Mutating a nanobody against a thioredoxin-like protein

The target is a thioredoxin-like fold domain-containing protein from a hydrothermal vent metagenome.

Target sequence: MRVNIQLILGKQTTQSQATQNIWQSTCDDMALSLQVASTENEDGQLLVETLALRTLPALVVDSRVIAVGHPDKISATKILQSLKEKN

Starting nanobody, numbered sequentially along the chain: QVQLVETGGGLVQAGGSLRLSCAASGRTSGIAVMAWFRQAPGTEREFVALIFWDGDTKYADSVKGRFVISRDNDKNMAYLQMNSLKSEDTAIYYCGALQMLRDPVTGELEINIYWGQGTQVTVSS

Nothing here is measured: the structures are predicted, and the changes in binding are a computer model's assessment of them.

The first trial makes Thr106Asp and Gly107Gln in the binder's CDR3. Thr106 rests against target Arg2 and shares a backbone hydrogen bond with it, while Gly107 only grazes that arginine. What does the pair do?

Predicted affinity is about the same, so the starting design remains the baseline for comparison. Asp106 forms a salt bridge with Arg2 in place of the earlier contacts, and Gln107 brushes target Met1 and Arg2. One interaction may simply have been traded for another of similar worth.

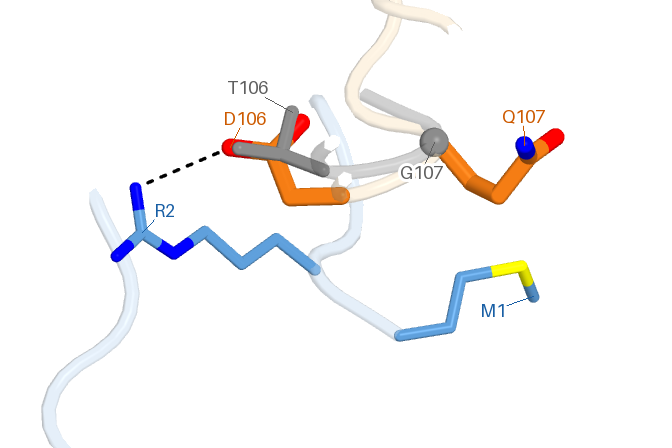
Thr106Asp and Gly107Gln beside target Met1 and Arg2, with old side chains in gray, new ones in orange and target residues in blue. Throughout, dashed lines are the polar contacts of just the one model drawn; some don't hold up in repeat predictions, and the text doesn't count them.

Neither Ser29 in CDR1 nor Val105 in CDR3 keeps steady contact with the target. How do Ser29Asp and Val105Leu fare together?

The calculation shows no real preference, and the baseline stays. The new residues also lack steady contacts, so the added charge and bulk probably have nothing to act on.

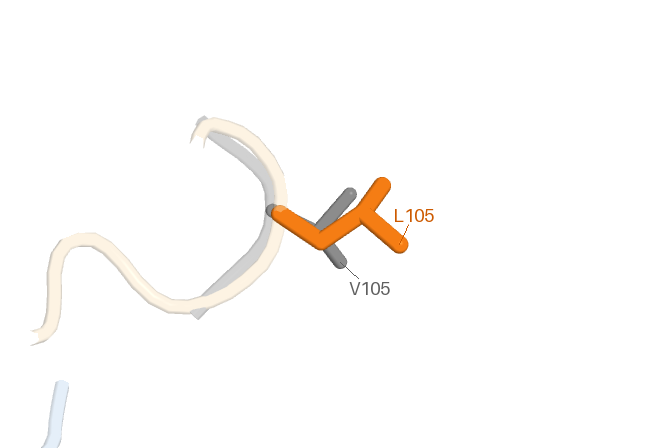
Val105Leu, with no target residue near enough to draw.

In CDR3, Ala97 lightly touches target Leu46, and Glu108 lies against target Arg2. What follows from Ala97Asp with Glu108Ala?

The pair is strongly disfavored by the calculation and is dropped. The model cannot place this binder with confidence, so there are no new contacts to read. A charge beside a leucine could be costly, as could shortening the side chain against Arg2, but the trial cannot separate them.

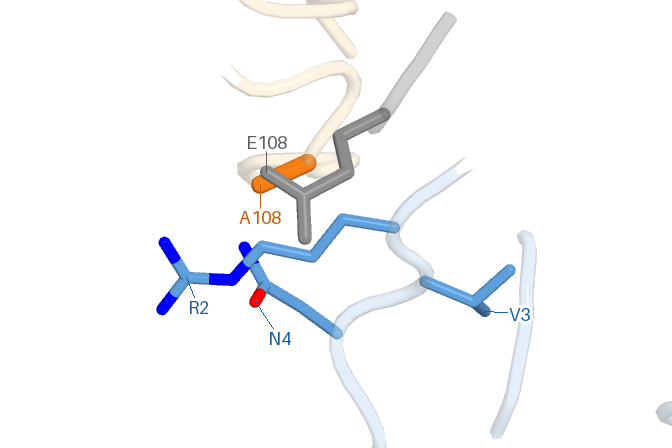
Glu108Ala near target Arg2, Val3 and Asn4.

Trp53 in CDR2 has no lasting contact with the target. What is the effect of Trp53Tyr?

The modelled interaction is essentially unchanged, as is the baseline. Tyr53 makes no steady contact either, which likely explains why one aromatic ring serves as well as the other.

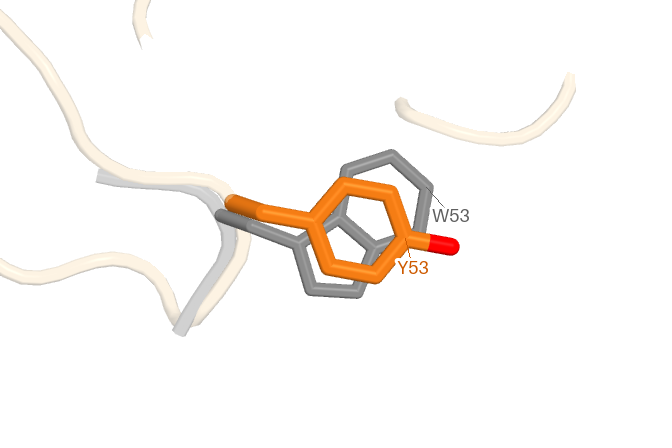
Trp53Tyr, with no target residue within drawing range.

Leu50 in CDR2 packs against target Glu49, while in CDR3 Gly107 skims target Arg2 and Glu108 leans on it. How does the binder respond to Leu50Tyr, Gly107Tyr and Glu108Met?

It comes out far behind in the prediction, with no reliable bound arrangement, and the mutations are discarded. The tyrosines may crowd the interface, or position 108 may need a polar group beside the arginine. Any of the three could be responsible.

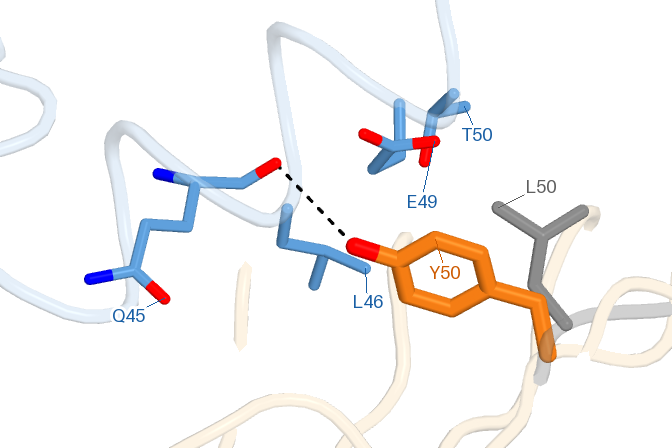
Leu50Tyr near target Gln45, Leu46, Glu49 and Thr50.

Within CDR3, Leu98 sits against target Leu46 and Thr50, Glu108 meets target Arg2, and Glu110 has no steady partner. What comes of Leu98Ile, Glu108Gln and Glu110Thr?

Predicted affinity is higher, and this design becomes the baseline. Ile98 and Gln108 keep their predecessors' contacts, and Thr110 stays clear of the target. Elsewhere, binder Ile111 now packs against target Asn4, while binder Ile113 loses target Leu46. Removing two negative charges may suit a site rich in acidic residues, or the loop may settle differently, but no single mutation can take the credit.

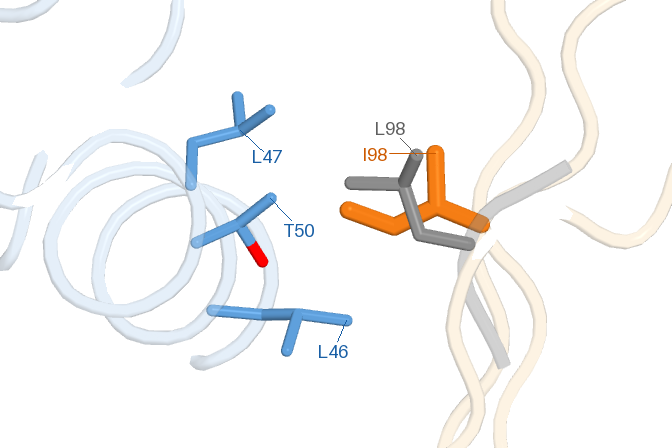
Leu98Ile beside target Leu46, Leu47 and Thr50.

Gln108 now rests on target Arg2, and Asn112, also in CDR3, has no regular contact. Where do Gln108Lys and Asn112Thr leave the design?

The modelled interaction gets weaker, so neither is kept. Lys108 still lies against Arg2, and Thr112 finds no partner. Repulsion between lysine and arginine is a plausible cause, although an indirect effect of Thr112 cannot be excluded.

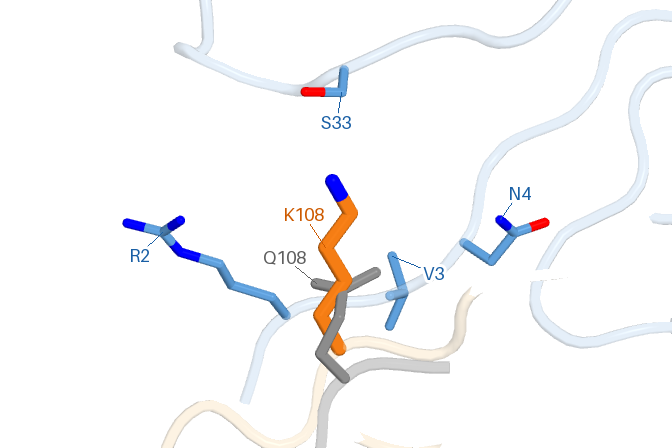
Gln108Lys near target Arg2, Val3, Asn4 and Ser33.

Leu109 in CDR3 packs against target Asn4 and Asp62 and makes a backbone hydrogen bond with Asn4. What happens with Leu109Asn?

This mutation is predicted to diminish binding and is set aside. Asn109 touches Asp62 and hydrogen-bonds to it, but the contacts with Asn4 disappear, including that of binder Ile111. The new bond apparently does not repay what is lost. Even among polar neighbors, a hydrophobic side chain can be useful for the surface it covers.

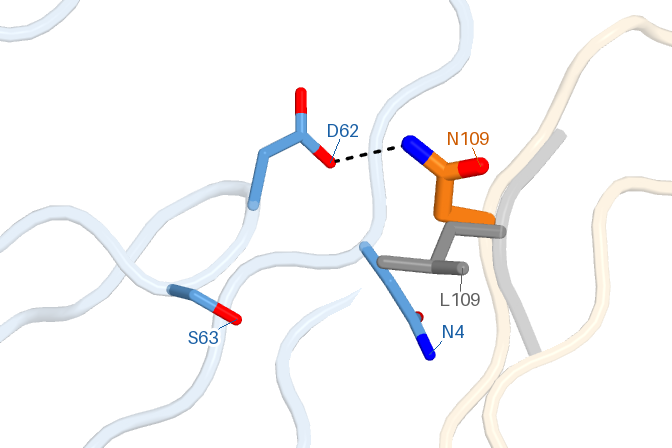
Leu109Asn among target Asn4, Asp62 and Ser63.

Binder Leu50 contacts target Glu49, Gly107 just reaches target Arg2, and Ile111 lies on target Asn4. How does the combination of Leu50Ser, Gly107Ser and Ile111Thr compare with the baseline?

Predicted affinity is much lower, the model finds no convincing placement, and the baseline holds. Two hydrophobic side chains become smaller and polar, which may remove needed packing. Both trials that replace Leu50 end this way, but both also change Gly107 and a third residue, so the cause stays open.

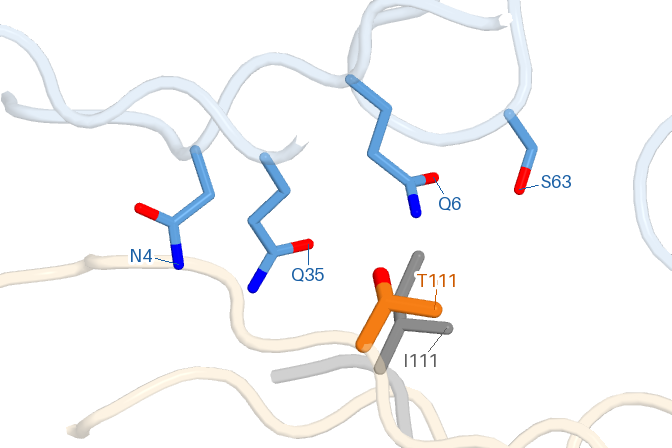
Ile111Thr near target Asn4, Gln6, Gln35 and Ser63.

Ile98 in CDR3 packs against Leu46 and Thr50 on a target helix. What does Ile98Tyr do on its own?

It is predicted to boost binding and joins the baseline. Tyr98 lies against target Leu47 and Thr50 and hydrogen-bonds to target Ser63. Binder Ile113 regains target Leu46, while binder Phe52 eases away from Thr50. Tyrosine seems suited to this spot because its ring can cover the helix while its hydroxyl reaches a polar group in a nearby loop.

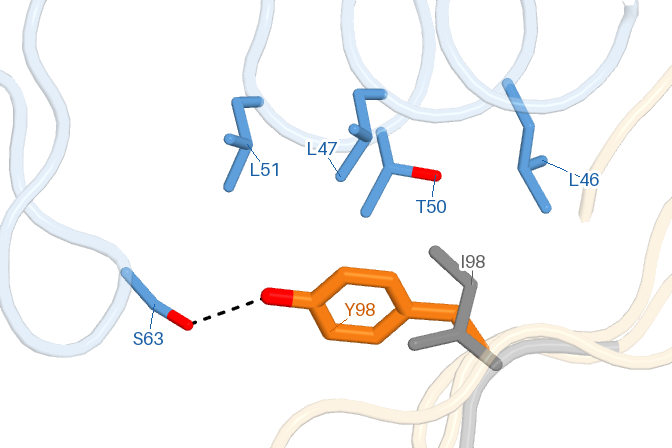
Ile98Tyr with target Leu46, Leu47, Thr50, Leu51 and Ser63.

Met100 in CDR3 makes only glancing contact with target Ser63. How does the calculation judge Met100Phe?

The mutation is heavily disfavored and is not retained. Phe100 merely brushes target Asp62 and Ser63, so the contacts do not explain the size of the loss. Perhaps a rigid ring disturbs the loop where flexible methionine fits.

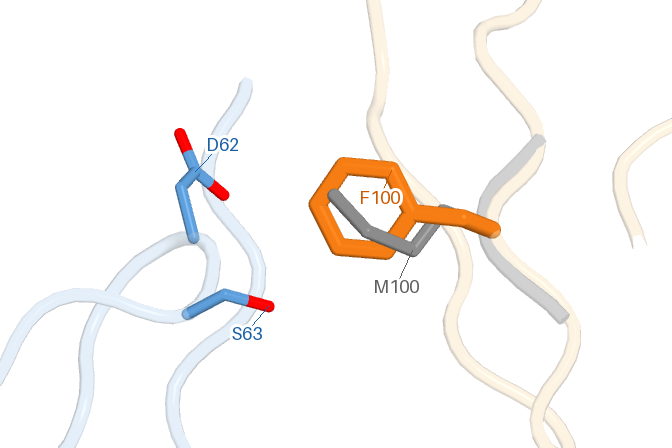
Met100Phe beside target Asp62 and Ser63.

Tyr98 packs against target Leu47 and Thr50 and bonds to target Ser63. What is the result of Tyr98Leu, which restores the starting residue?

Leucine comes out behind in the prediction, so tyrosine stays. Leu98 returns to target Leu46 and Thr50, and binder Phe52 settles back against Thr50, but position 98 no longer reaches Leu47 or Ser63. Tyrosine has now outdone both leucine and isoleucine in direct comparisons, probably through its longer reach and polar tip.

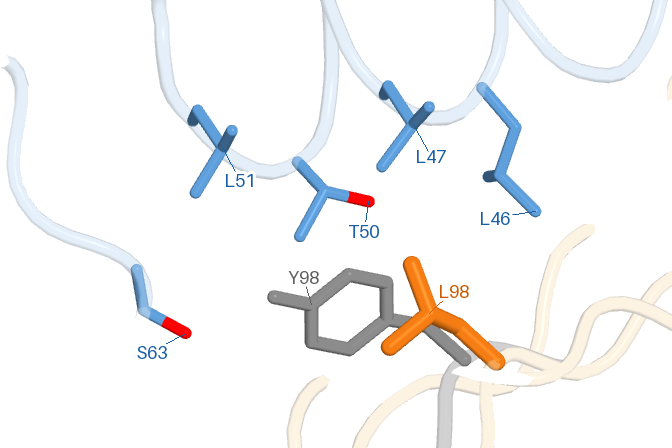
Tyr98Leu with target Leu46, Leu47, Thr50, Leu51 and Ser63.

In the current baseline, binder Leu109 rests against target Asp62. What does Leu109Ile bring?

Predicted affinity holds roughly level, and leucine remains. Ile109 makes the same contact. Taken with the asparagine result, this suggests that hydrophobic character matters more here than where the side chain branches.

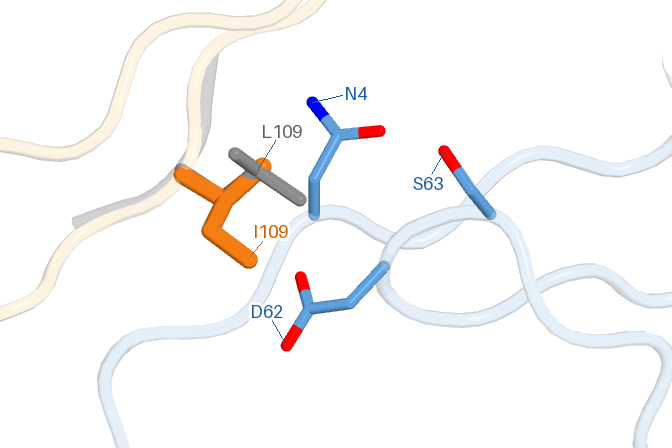
Leu109Ile among target Asn4, Asp62 and Ser63.

Ile113 in CDR3 nestles against Asp43, Leu46 and Leu47 of the target helix. How does Ile113Trp turn out?

The modelled interaction gets much weaker, and the mutation is left behind. Yet Trp113 keeps those neighbors and adds a hydrogen bond to Asp43, while binder Met100 and Ile111 gain packing against target Ser63 and Asp62, respectively. The contacts do not account for the loss. The large ring may strain the fit, and a longer list of contacts need not mean a better interface.

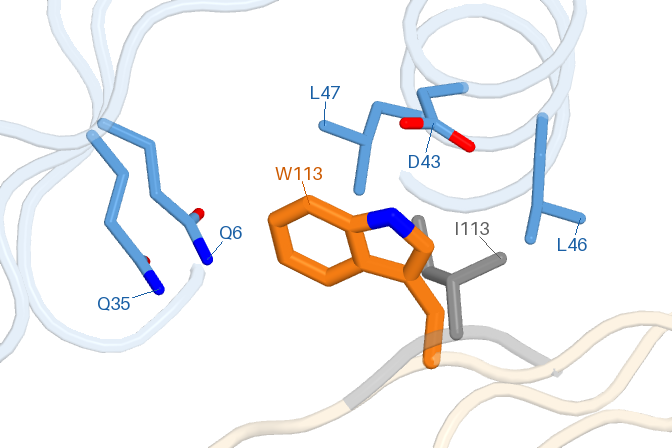
Ile113Trp near target Gln6, Gln35, Asp43, Leu46 and Leu47.

Val33 in CDR1 is in faint contact with target Thr50. What does Val33Ile, which adds one carbon, do to the design?

It falls far behind in the prediction, no trustworthy complex emerges, and valine stays. So light a contact hardly explains this. There may be no spare room here, either against the target or among the binder's own residues.

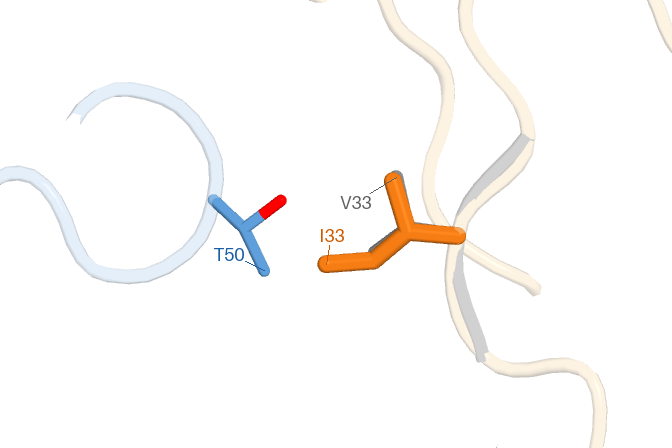
Val33Ile near target Thr50, with the variant overlaid on the baseline's pose.

In CDR3, Tyr98 contacts target Leu47, Thr50 and Ser63, Arg102 grazes target Asp62, and Leu109 packs against that aspartate. What is the combined effect of Tyr98His, Arg102Glu and Leu109Arg?

Predicted affinity is far lower, with no dependable binding position, so all three are dropped. Histidine lacks tyrosine's reach, glutamate brings a like charge near Asp62, and arginine replaces a hydrophobic side chain. Each could contribute, and none is isolated.

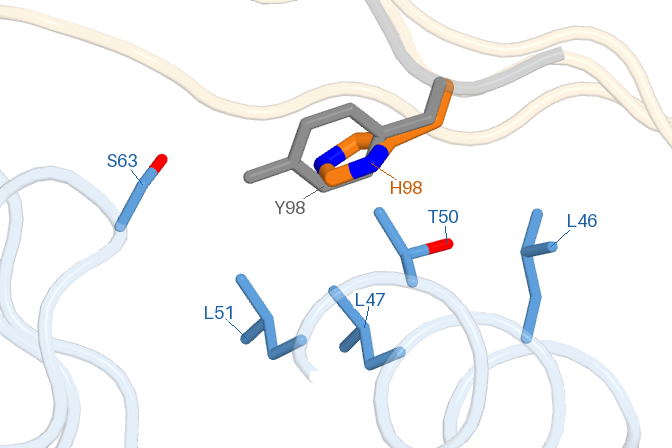
Tyr98His near target Leu46, Leu47, Thr50, Leu51 and Ser63.

Ile111 in CDR3 now lies against Gln6 on a target strand. How does Ile111Thr fare by itself?

The calculation rates it about even with the baseline, which keeps isoleucine. Thr111 hydrogen-bonds to target Gln6 and Gln35, and binder Leu109 picks up packing against target Asn4, but binder Tyr98 loses its bond to target Ser63. These changes may cancel. The result also points toward Leu50Ser or Gly107Ser in the earlier three-mutation trial, though the baseline has changed since then.

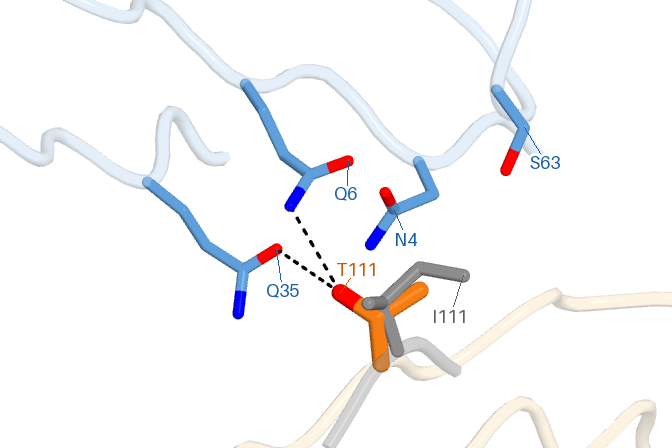
Ile111Thr with target Asn4, Gln6, Gln35 and Ser63.

Phe52 in CDR2 only skims target Thr50, and Thr106 in CDR3 has its packing and backbone hydrogen bond with target Arg2. What do Phe52Arg and Thr106Asp do together?

The pair is favored by the calculation, and both are carried forward. Arg52 hydrogen-bonds to the backbone of Thr50, while Asp106 packs against Arg2 and forms a salt bridge with it. Arginine's long, positive side chain plausibly suits the end of an acidic helix. Thr106Asp made little difference earlier, which hints that Arg52 matters, but it then had a different partner and baseline, so the credit cannot be divided.

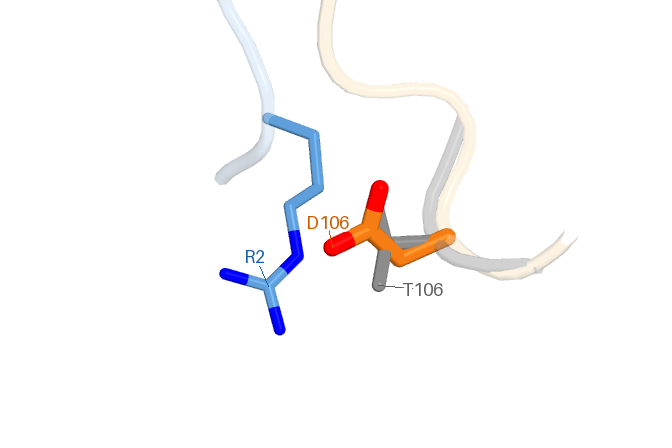
Thr106Asp beside target Arg2.

That design is the best overall. It differs from the start by Phe52Arg, Leu98Tyr, Thr106Asp, Glu108Gln and Glu110Thr, its interface is confidently modelled, and its predicted affinity is much higher.

Final sequence: QVQLVETGGGLVQAGGSLRLSCAASGRTSGIAVMAWFRQAPGTEREFVALIRWDGDTKYADSVKGRFVISRDNDKNMAYLQMNSLKSEDTAIYYCGAYQMLRDPVDGQLTINIYWGQGTQVTVSS

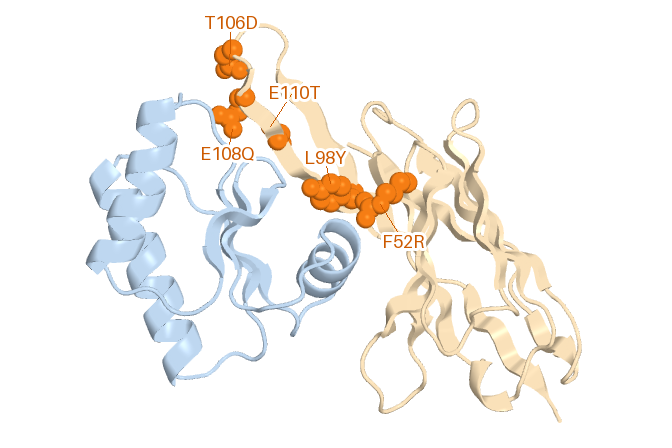
The final complex, with the target in pale blue, the binder in pale orange and side chains that differ from the start as orange spheres.

The predictions favor a binder that covers the target helix from Glu42 to Thr50, with hydrophobic side chains over its leucines. Binder Phe37, Ile113 and Trp115 meet target Leu46, and Trp115 also hydrogen-bonds to target Asp43. Binder Arg45 lies against target Glu42, while Phe47, Leu50 and a salt bridge from Lys58 engage target Glu49. The framework positions among these were never varied, so their importance is inferred from the structure. The clearest preference is for tyrosine at binder position 98, spanning target Leu47, Thr50 and Ser63.

Around that core, the predictions favor an aliphatic residue at binder position 109, against target Asp62, and accept isoleucine or threonine at 111, by target Gln6. With less certainty, since these mutations came in groups, they favor arginine at 52 for the backbone of target Thr50, aspartate at 106 for target Arg2, and neutral glutamine at 108, which ends up bonded to the backbone of target Val3.

They disfavor a bulkier residue at 33, large rings at 100 and 113, and asparagine at 109. Lysine at 108, aspartate at 97 and replacing Leu50 are also suspect, though none was tested alone. Mutations at 29, 53 and 105, away from the target, offer no predicted gain.